The target is Immunity protein 42 from Pseudomonas, and the chain shown may be only one domain of it: MIFGDPHNFAILIQCFPEWGDSTSKNGIFHFCIDGFFLPEEIKTSTLWVDVYSLLDNSNPLYVFQDDKDIFEKDAKSAFIHMLGMISPELIGEDESEEFEQSYRFQASTENINDSGYAVFAVSDNDLVRVLGARHSKLQQDGGGGCHWERVVSFDVKEAYIEKDKIIGVLAGVRNYYSSI
The binder is a nanobody of 125 residues, and its starting sequence is: EVQLLESGGGLVQPGGSLRLSCAASGRTSSLGAMGWFRQAPGKGREFVATIRLDNDNPYYGDSVKGRFTISRDNSKNTAYLQMNSLRAEDTAVYYCAAARKGTRWPFSEHRYAYWGQGTQVTVSS

Predicted structure:
């Protein structure tokens, strides 16, 4: 099921009963921003994690967070700024002693964050700006293990959506999850 | 370094109750969440419940929501899991786990830096 306009902003959520069991409902969960899926890859997600992350009072798509200065930045600068609020290391900076982590604008769910993507939302008046990109890639070590490598040049996708349309998208996701 | 010590496991009949405790010691000011995972024989670890230490917001897995309650005593650096209406499928080793500050939604086991040794819960007639 796709909720919203996939050419602008939408959420894809689909349960696959064969992927789960009696204790979990598994499927796929993606943001769609400017016609691109985030994550790009098909990965099995535990869907309650995505739904509970999305429909949480700390999520800026659920409880809108106004900030005109961030809203008016160019897309790459806005993404870098908000990613740096999560972790300076992800933007190639050292963490200062005065750093205080903030998730205020992070819209991406825990499963999406675990895939090396970030999605942010910031509002001004009746509009919400959604920004998303891959920030890290999982790479294989020479010894057979894995590590995360930081992306140095972000490919930021963005969309502008009215607050009322986002409310409708989230209601669609809620109703879908309740029916499965 | 943070150390976690679970207690309160045991044998209980279906429909019964147990309360697990997890005491944290060491650099507990570095913690952002405390919770439980469980592992039944032959299965992977399953998220059970977590509580955020900055605001006391609880989170529950779908299989336990409405039956289990997570809480904490900040003065003792201790988290509690009240398990009610226990079922045979709740039989598992329960691991206390703690995530560092900066972890927003610690639902996945790899977000947890510190782990207890586990306590057995058996629900059997």
């Amino acid at each position: 099921m796709i909720f919203g306009d996939p050419h602008n902003f939408a959420i894809l959520i689909q349960c696959f009963p064969e992927w789960g069991d009696s204790t979990s409902k598994n499927g796929i969960f993606h943001f769609c921003i400017d016609g691109f899926f985030l994550p790009e890859e098909i990965k099995t997600s535990t869907l309650w994690v995505d739904v509970y992350s999305l429909l949480d009072n700390s999520n800026p798509l659920y409880v809108f967070q106004d900030d005109k200065d961030i809203f008016e930045k160019d897309a790459k600068s806005a993404f870098i700024h908000m990613l740096g609020m999560i972790s300076p290391e992800l933007i190639g900076e050292d963490e200062s002693e005065e750093f205080e982590q903030s998730y205020r604008f992070q819209a991406s769910t825990e499963n999406i964050n675990d895939s090396g993507y970030a999605v942010f939302a910031v509002s001004d008046n009746d509009l919400v700006r959604v920004l998303g990109a891959r920030h890290s890639k999982l790479q294989q070590d020479g010894g057979g293990g894995c590590h995360w490598e930081r992306v140095v040049s972000f490919d930021v996708k963005e969309a502008y959506i009215e607050k009322d349309k986002i409310i409708g998208v989230l209601a669609g996701v809620r109703n879908y999850y309740s029916s499965i | 370094e943070v150390q976690l010590l679970e207690s309160g496991g045991g044998l209980v009949q279906p429909g019964g109750s147990l309360r697990l405790s997890c005491a944290a010691s060491g650099r507990t000011s570095s913690l952002g969440a405390m919770g439980w995972f469980r592992q039944a024989p032959g299965k992977g670890r399953e998220f059970v419940a977590t509580i955020r230490l900055d605001n006391d917001n609880p989170y529950y897995g779908d299989s336990v929501k409405g039956r289990f309650t997570i809480s904490r005593d900040n003065s003792k650096n201790t988290a509690y899991l009240q398990m009610n209406s226990l079922r045979a499928e709740d039989t598992a080793v329960y691991y206390c786990a703690a995530a560092r500050k900066g972890t927003r939604w610690p639902f996945s086991e790899h977000r947890y830096a510190y782990w207890g040794q586990g306590t057995q819960v058996t629900v059997s007639s």

Immunity proteins generally protect bacteria from toxins made by their own kind. Residues here are numbered sequentially along each chain, not by an antibody scheme. Structures and binding outcomes alike come from computation; nothing here has been measured.

The site on the target combines helix residues (Trp48, Val49, Tyr52, Ser53, Glu110, Asn113, Asp114, Tyr177) with loop residues (Asp56, Ser58, Asn59, Gln101, Tyr103, Gln106, Ser108, Thr109). It offers aromatic surface, polar loops and several acids. In the starting model, the binder's CDR3 does most of the work. Its Phe107 sits on target Trp48, Val49 and Glu110, its Arg104 hydrogen-bonds to target Ser58 and Gln106, and its Arg111 forms a salt bridge with target Asp114. From CDR2, Tyr59 hydrogen-bonds to target Asp56. Framework residues Phe47 and Asp62 both pack against target Trp48, and Asp62 also hydrogen-bonds to target Tyr52 and Tyr177. Each variant below is compared with the template, meaning the best design so far.

The first variant carries W105K, in CDR3. The binder with W105K is predicted to bind the target less avidly than the template, which stays as it is. Trp105 packs on target Ser53, Thr109 and Glu110; with lysine, the model settles on no reliable placement. Lysine's charge could suit Glu110, but it probably doesn't make up for the lost aromatic surface.

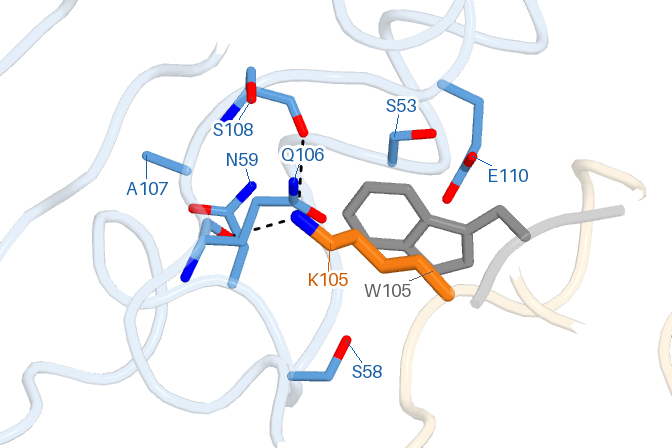
Close-up of W105K, old side chain gray, new one orange and target residues blue, including Ser53, Gln106 and Glu110. Here and below, any dashes link polar atoms that lie close in one sampled model; the text counts only contacts that most of the models share.

Next is S108T, also in CDR3. For the S108T variant, we'd expect binding to be on par with the template's, and the change is not carried forward. Binder Ser108 only grazes target Glu110, and threonine does the same while also brushing Asp114. The two side chains are both small and carry a hydroxyl, which likely explains the similar result.

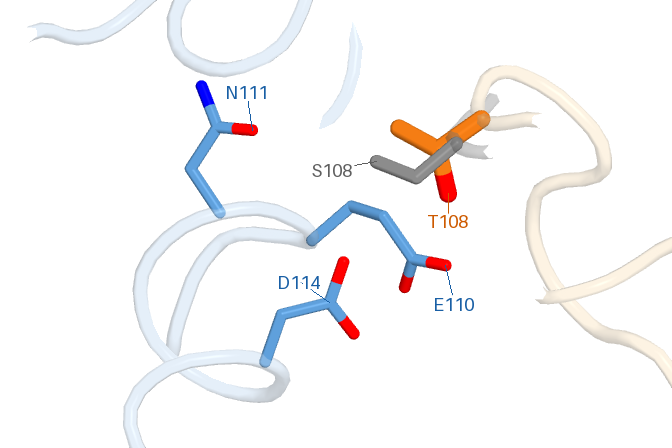
Close-up of S108T beside target Glu110, Asn111 and Asp114.

R104G changes another CDR3 residue. Bearing the R104G substitution, the binder is predicted to bind the target less strongly, so the template keeps its arginine. Arg104 hydrogen-bonds to target Ser58 and Gln106, through both their side chains and their backbones, and packs on Tyr103 and Gln106. Glycine has no side chain to do any of this, and the variant's pose can't be trusted.

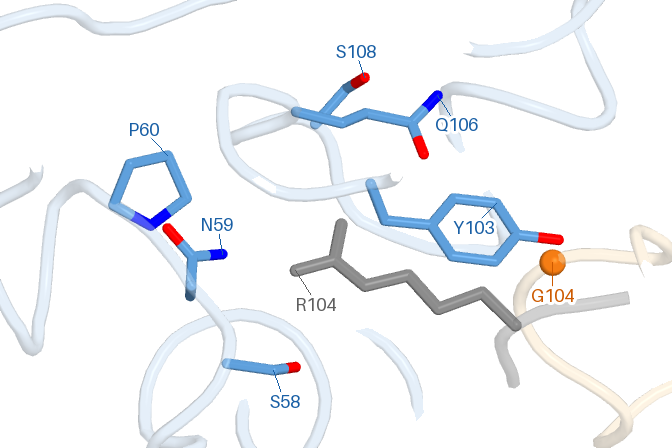
Close-up of R104G, laid onto the earlier design's pose, with target Ser58, Tyr103 and Gln106 among the residues drawn.

R52D moves to CDR2. The R52D variant is predicted to bind the target less tightly than the template, and is dropped. Arg52 has only a slight contact with target Ser58, and the aspartate version gives no dependable pose. Reversing the charge near a target face rich in acids may be unfavourable, but so small a contact explains little by itself.

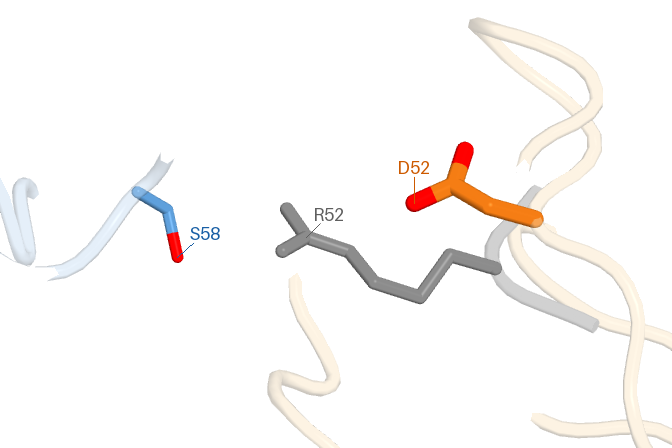
Close-up of R52D beside target Ser58.

P106V returns to CDR3. The binder with P106V is predicted to bind the target far more avidly than the template, and it becomes the new template. Pro106 merely touches target Glu110, and Val106 makes no steady contact at all, so any benefit is probably indirect, perhaps because valine lacks proline's rigid ring. Around it, Trp105 gains packing on target Gln106 and Asn113 but loses Ser53, and binder Ser108 gains a hydrogen bond to Glu110. Asp62 loses its hydrogen bond to Tyr52, and Arg104 loses the one to the backbone of Ser58.

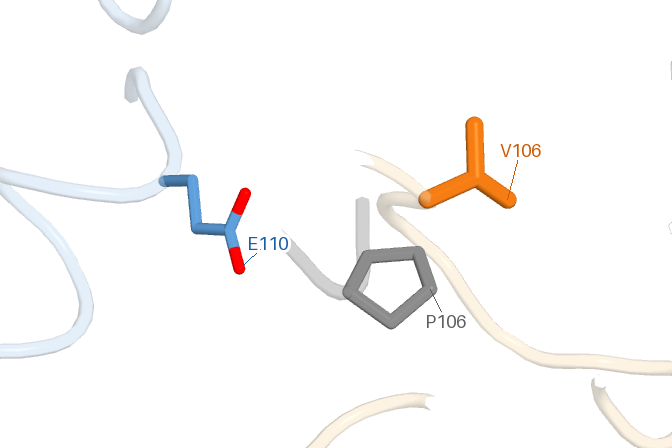
Close-up of P106V beside target Glu110.

S108N revisits binder position 108 in the new template. For the S108N variant, we'd expect binding to be on par with the template's, and serine stays. Both serine and asparagine hydrogen-bond to target Glu110, which fits the even result: either small polar group seems to serve. Nearby, Phe107 no longer packs on Glu110, at no evident cost.

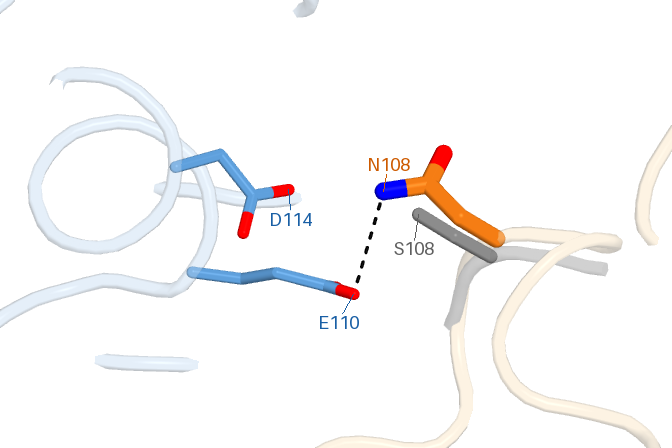
Close-up of S108N with target Glu110 and Asp114.

F107W swaps one CDR3 aromatic for another. Bearing the F107W substitution, the binder is predicted to bind the target with unchanged strength, and the template stays. Phe107 packs on target Trp48, Val49, Tyr52 and Glu110. Trp107 keeps Trp48 and Tyr52, exchanges Val49 for Ser53, and hydrogen-bonds to Glu110, while the backbone hydrogen bond from Gly102 to Tyr103 disappears. Either aromatic ring probably suits this largely aromatic patch.

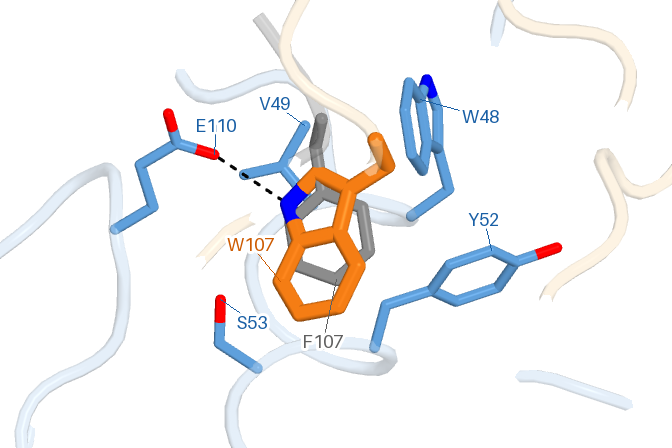
Close-up of F107W among target Trp48, Val49, Tyr52, Ser53 and Glu110.

W105E puts an acid at position 105. The W105E variant is predicted to bind the target much less tightly than the template, and is not kept. Trp105 now packs on target Gln106, Ser108, Thr109, Glu110 and Asn113; glutamate leaves the model without a pose to rely on. Like lysine before it, glutamate offers a charge in place of a broad aromatic face, which is the likelier common fault.

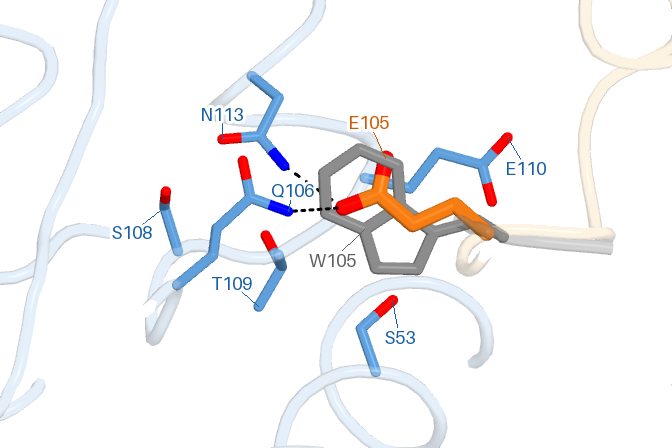
Close-up of W105E with target Gln106, Thr109, Glu110 and Asn113 among the residues drawn.

F107K places a positive charge at position 107. The binder with F107K is predicted to bind the target far less avidly than the template, so phenylalanine remains. The packing on target Trp48, Val49, Tyr52 and Glu110 has no credible replacement in the model. Lysine is flexible and charged, likely a poor match for the aromatic and greasy part of this patch, even with Glu110 close by.

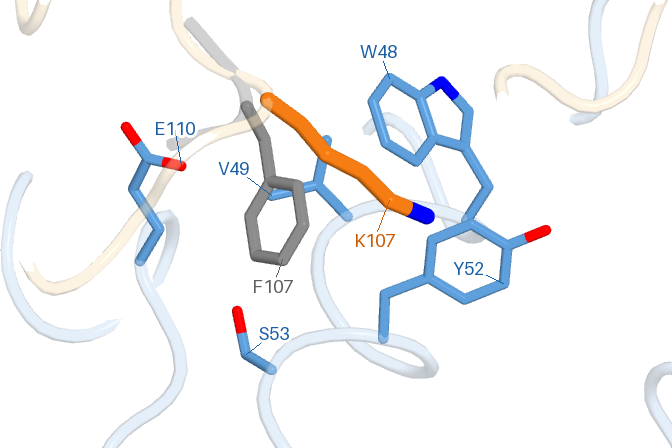
Close-up of F107K, laid onto the earlier design's pose, with target Trp48, Val49, Tyr52, Ser53 and Glu110.

F107Q tries an uncharged polar side chain there. For the F107Q variant, we'd expect binding to be much weaker than the template's, and the change is discarded. Again the model finds no convincing pose to set against Phe107's four packing contacts. Since glutamine has no charge, loss of the aromatic ring seems a better explanation than charge alone.

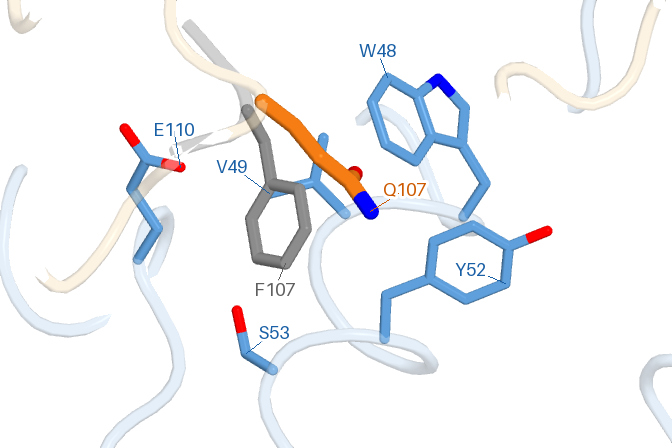
Close-up of F107Q, laid onto the earlier design's pose, with target Trp48, Val49, Tyr52, Ser53 and Glu110.

W105F replaces the tryptophan with a smaller aromatic. Bearing the W105F substitution, the binder is predicted to bind the target more strongly, and phenylalanine joins the template. Phe105 packs on the same five target residues as Trp105: Gln106, Ser108, Thr109, Glu110 and Asn113. Elsewhere, Asp62 regains a hydrogen bond to Tyr52, Gly102's backbone gains one to Gln101, and Arg104 gains a salt bridge with Asp56, while Lys65 loses a hydrogen bond to Tyr52. The smaller ring may let its neighbours settle better.

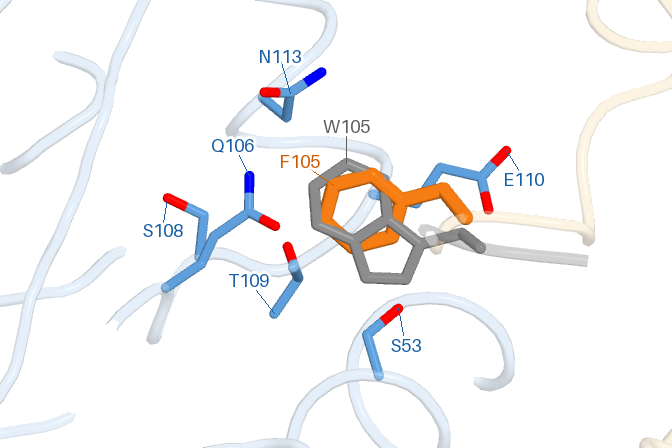
Close-up of W105F with target Gln106, Ser108, Thr109, Glu110 and Asn113 among the residues drawn.

R104T shortens the arginine and removes its charge. The R104T variant is predicted to bind the target much less tightly than the template, and arginine stays. In the template, Arg104 forms a salt bridge with target Asp56, packs on Tyr103, and hydrogen-bonds to Gln106 and to the backbone of Ser108. Threonine is polar but probably too short to cover these partners, and its modelled pose is unreliable.

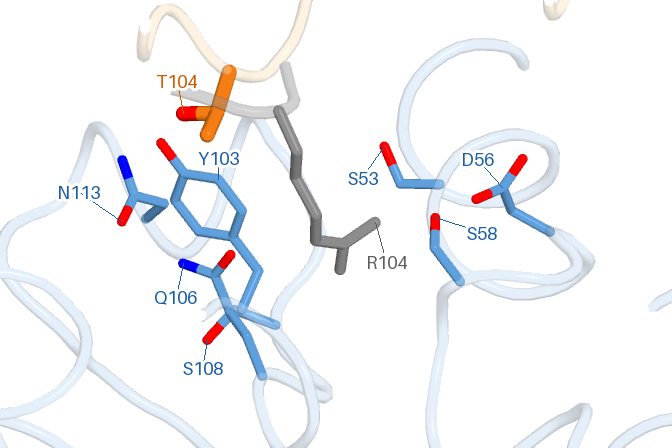
Close-up of R104T, laid onto the earlier design's pose, with target Asp56, Tyr103, Gln106 and Ser108 among the residues drawn.

F105L keeps position 105 greasy but not aromatic. The binder with F105L is predicted to bind the target far less avidly than the template, which is unchanged. Phe105's five packing contacts give way to an uncertain pose. Greasiness alone seems insufficient here; the flat aromatic ring likely matters.

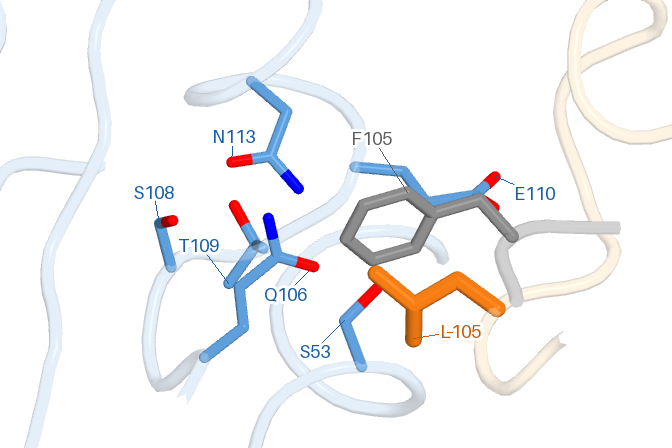
Close-up of F105L with target Gln106, Ser108, Thr109, Glu110 and Asn113 among the residues drawn.

F107A cuts position 107 back to a methyl group. For the F107A variant, we'd expect binding to be much weaker than the template's, and it goes no further. Phe107 packs on target Trp48, Val49, Tyr52 and Glu110, and its backbone hydrogen-bonds to Glu110. Alanine is probably too small to fill that space, and no firm pose emerges.

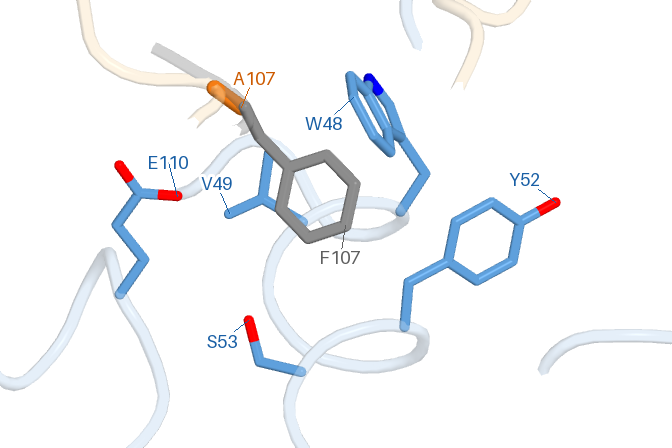
Close-up of F107A with target Trp48, Val49, Tyr52, Ser53 and Glu110.

Y59W is in CDR2. Bearing the Y59W substitution, the binder is predicted to bind the target far less strongly, so tyrosine stays. Tyr59 hydrogen-bonds to and packs on target Asp56; Trp59 packs on Asp56 and Tyr52 but makes no hydrogen bond. Losing that polar contact with an acid may contribute. Gly102's hydrogen bond to Gln101 also goes, as do Arg104's salt bridge with Asp56 and hydrogen bond to the backbone of Ser108.

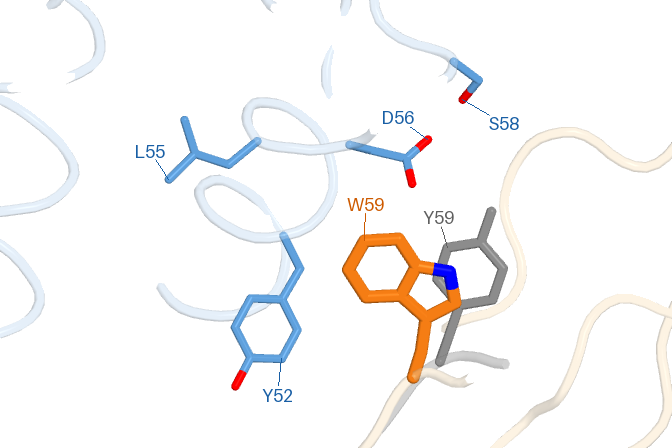
Close-up of Y59W with target Tyr52, Leu55, Asp56 and Ser58.

T103A trims a CDR3 side chain. The T103A variant is predicted to bind the target less tightly than the template, and is set aside. Binder Thr103 lightly touches target Gln101 and Tyr103, while alanine has no lasting contact. The same three contacts of Gly102 and Arg104 vanish as with Y59W. Alanine's smaller size may matter, but the contacts don't settle the cause.

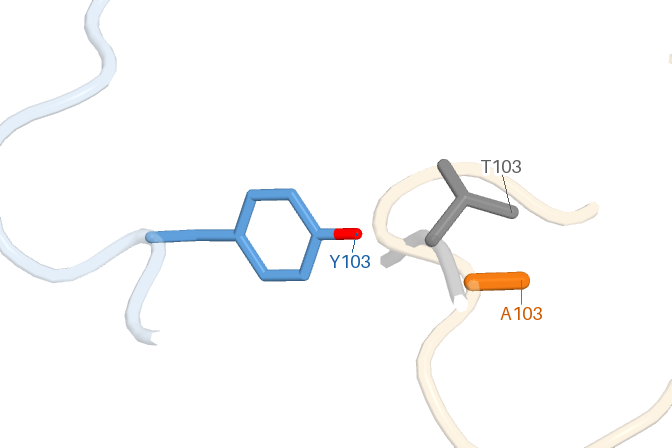
Close-up of T103A beside target Tyr103.

T103V keeps a branched side chain but drops the hydroxyl. The binder with T103V is predicted to bind the target more avidly than the template, and valine is carried forward. Val103 keeps only a light touch on target Tyr103. The three contacts lost with T103A are lost here too, so their absence can't by itself explain that weaker result. Valine's bulk, close to threonine's, is a plausible difference from alanine; why it should beat threonine is not clear from the contacts.

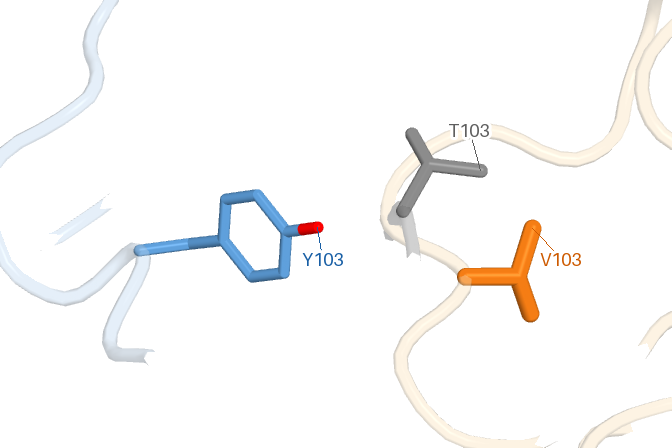
Close-up of T103V beside target Tyr103.

R104Y offers an aromatic in place of the arginine. For the R104Y variant, we'd expect binding to be much weaker than the template's, and arginine remains. Even without the salt bridge to Asp56, Arg104 hydrogen-bonds to target Ser58 and Gln106 and packs on Tyr103. Tyrosine gives no trustworthy pose; it lacks arginine's positive charge, as do glycine and threonine.

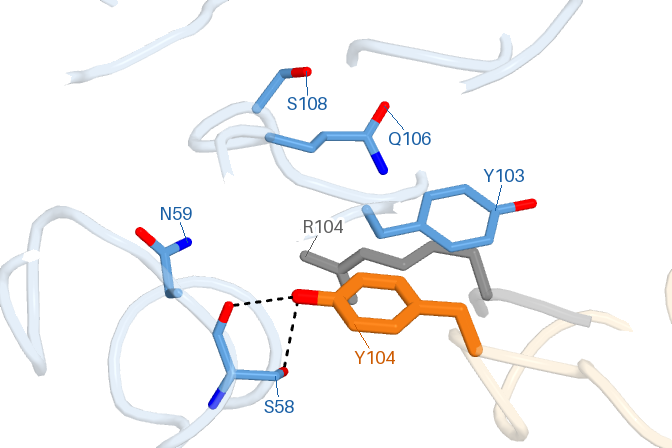
Close-up of R104Y with target Ser58, Asn59, Tyr103, Gln106 and Ser108.

The best design overall is therefore T103V/W105F/P106V, predicted to bind far better than the start: EVQLLESGGGLVQPGGSLRLSCAASGRTSSLGAMGWFRQAPGKGREFVATIRLDNDNPYYGDSVKGRFTISRDNSKNTAYLQMNSLRAEDTAVYYCAAARKGVRFVFSEHRYAYWGQGTQVTVSS

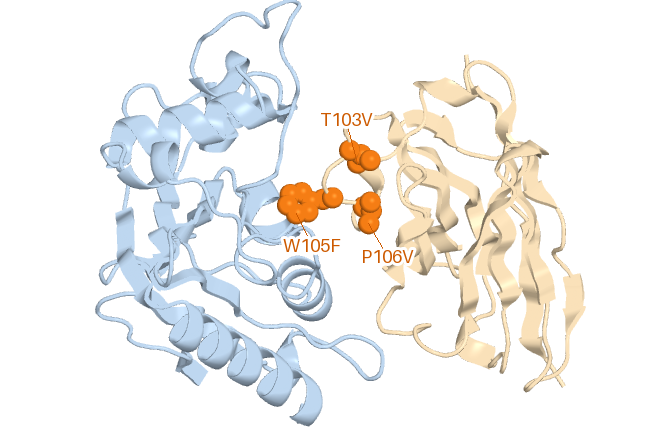
The whole final complex, target pale blue and binder pale orange, with the changed side chains as orange spheres.

What this target wants, as far as the predictions favor anything, is a CDR3 with two aromatic anchors and an arginine. Position 107 needs an aromatic ring against target Trp48 and Tyr52: phenylalanine and tryptophan come out level, while lysine, glutamine and alanine all fall far behind. Position 105 also favors an aromatic, with phenylalanine ahead of tryptophan, and charged residues or leucine are best avoided. Position 104 favors arginine for the polar loop around Ser58 and Gln106; glycine, threonine and tyrosine all fare worse.

Smaller choices matter too. Valine is favored over proline at 106 and over threonine or alanine at 103, though its direct contacts are slight and the reasons uncertain. Position 108 accepts serine, threonine or asparagine, all small and polar, near Glu110. In CDR2, Tyr59 is favored over tryptophan beside Asp56, and aspartate at 52 is best avoided.

Phe47, Asp62 and Arg111 are never varied, so their value is inferred from contacts alone: packing on Trp48, hydrogen bonds to Tyr52 and Tyr177, and salt bridges with Glu110 and Asp114. Keeping them is the cautious choice.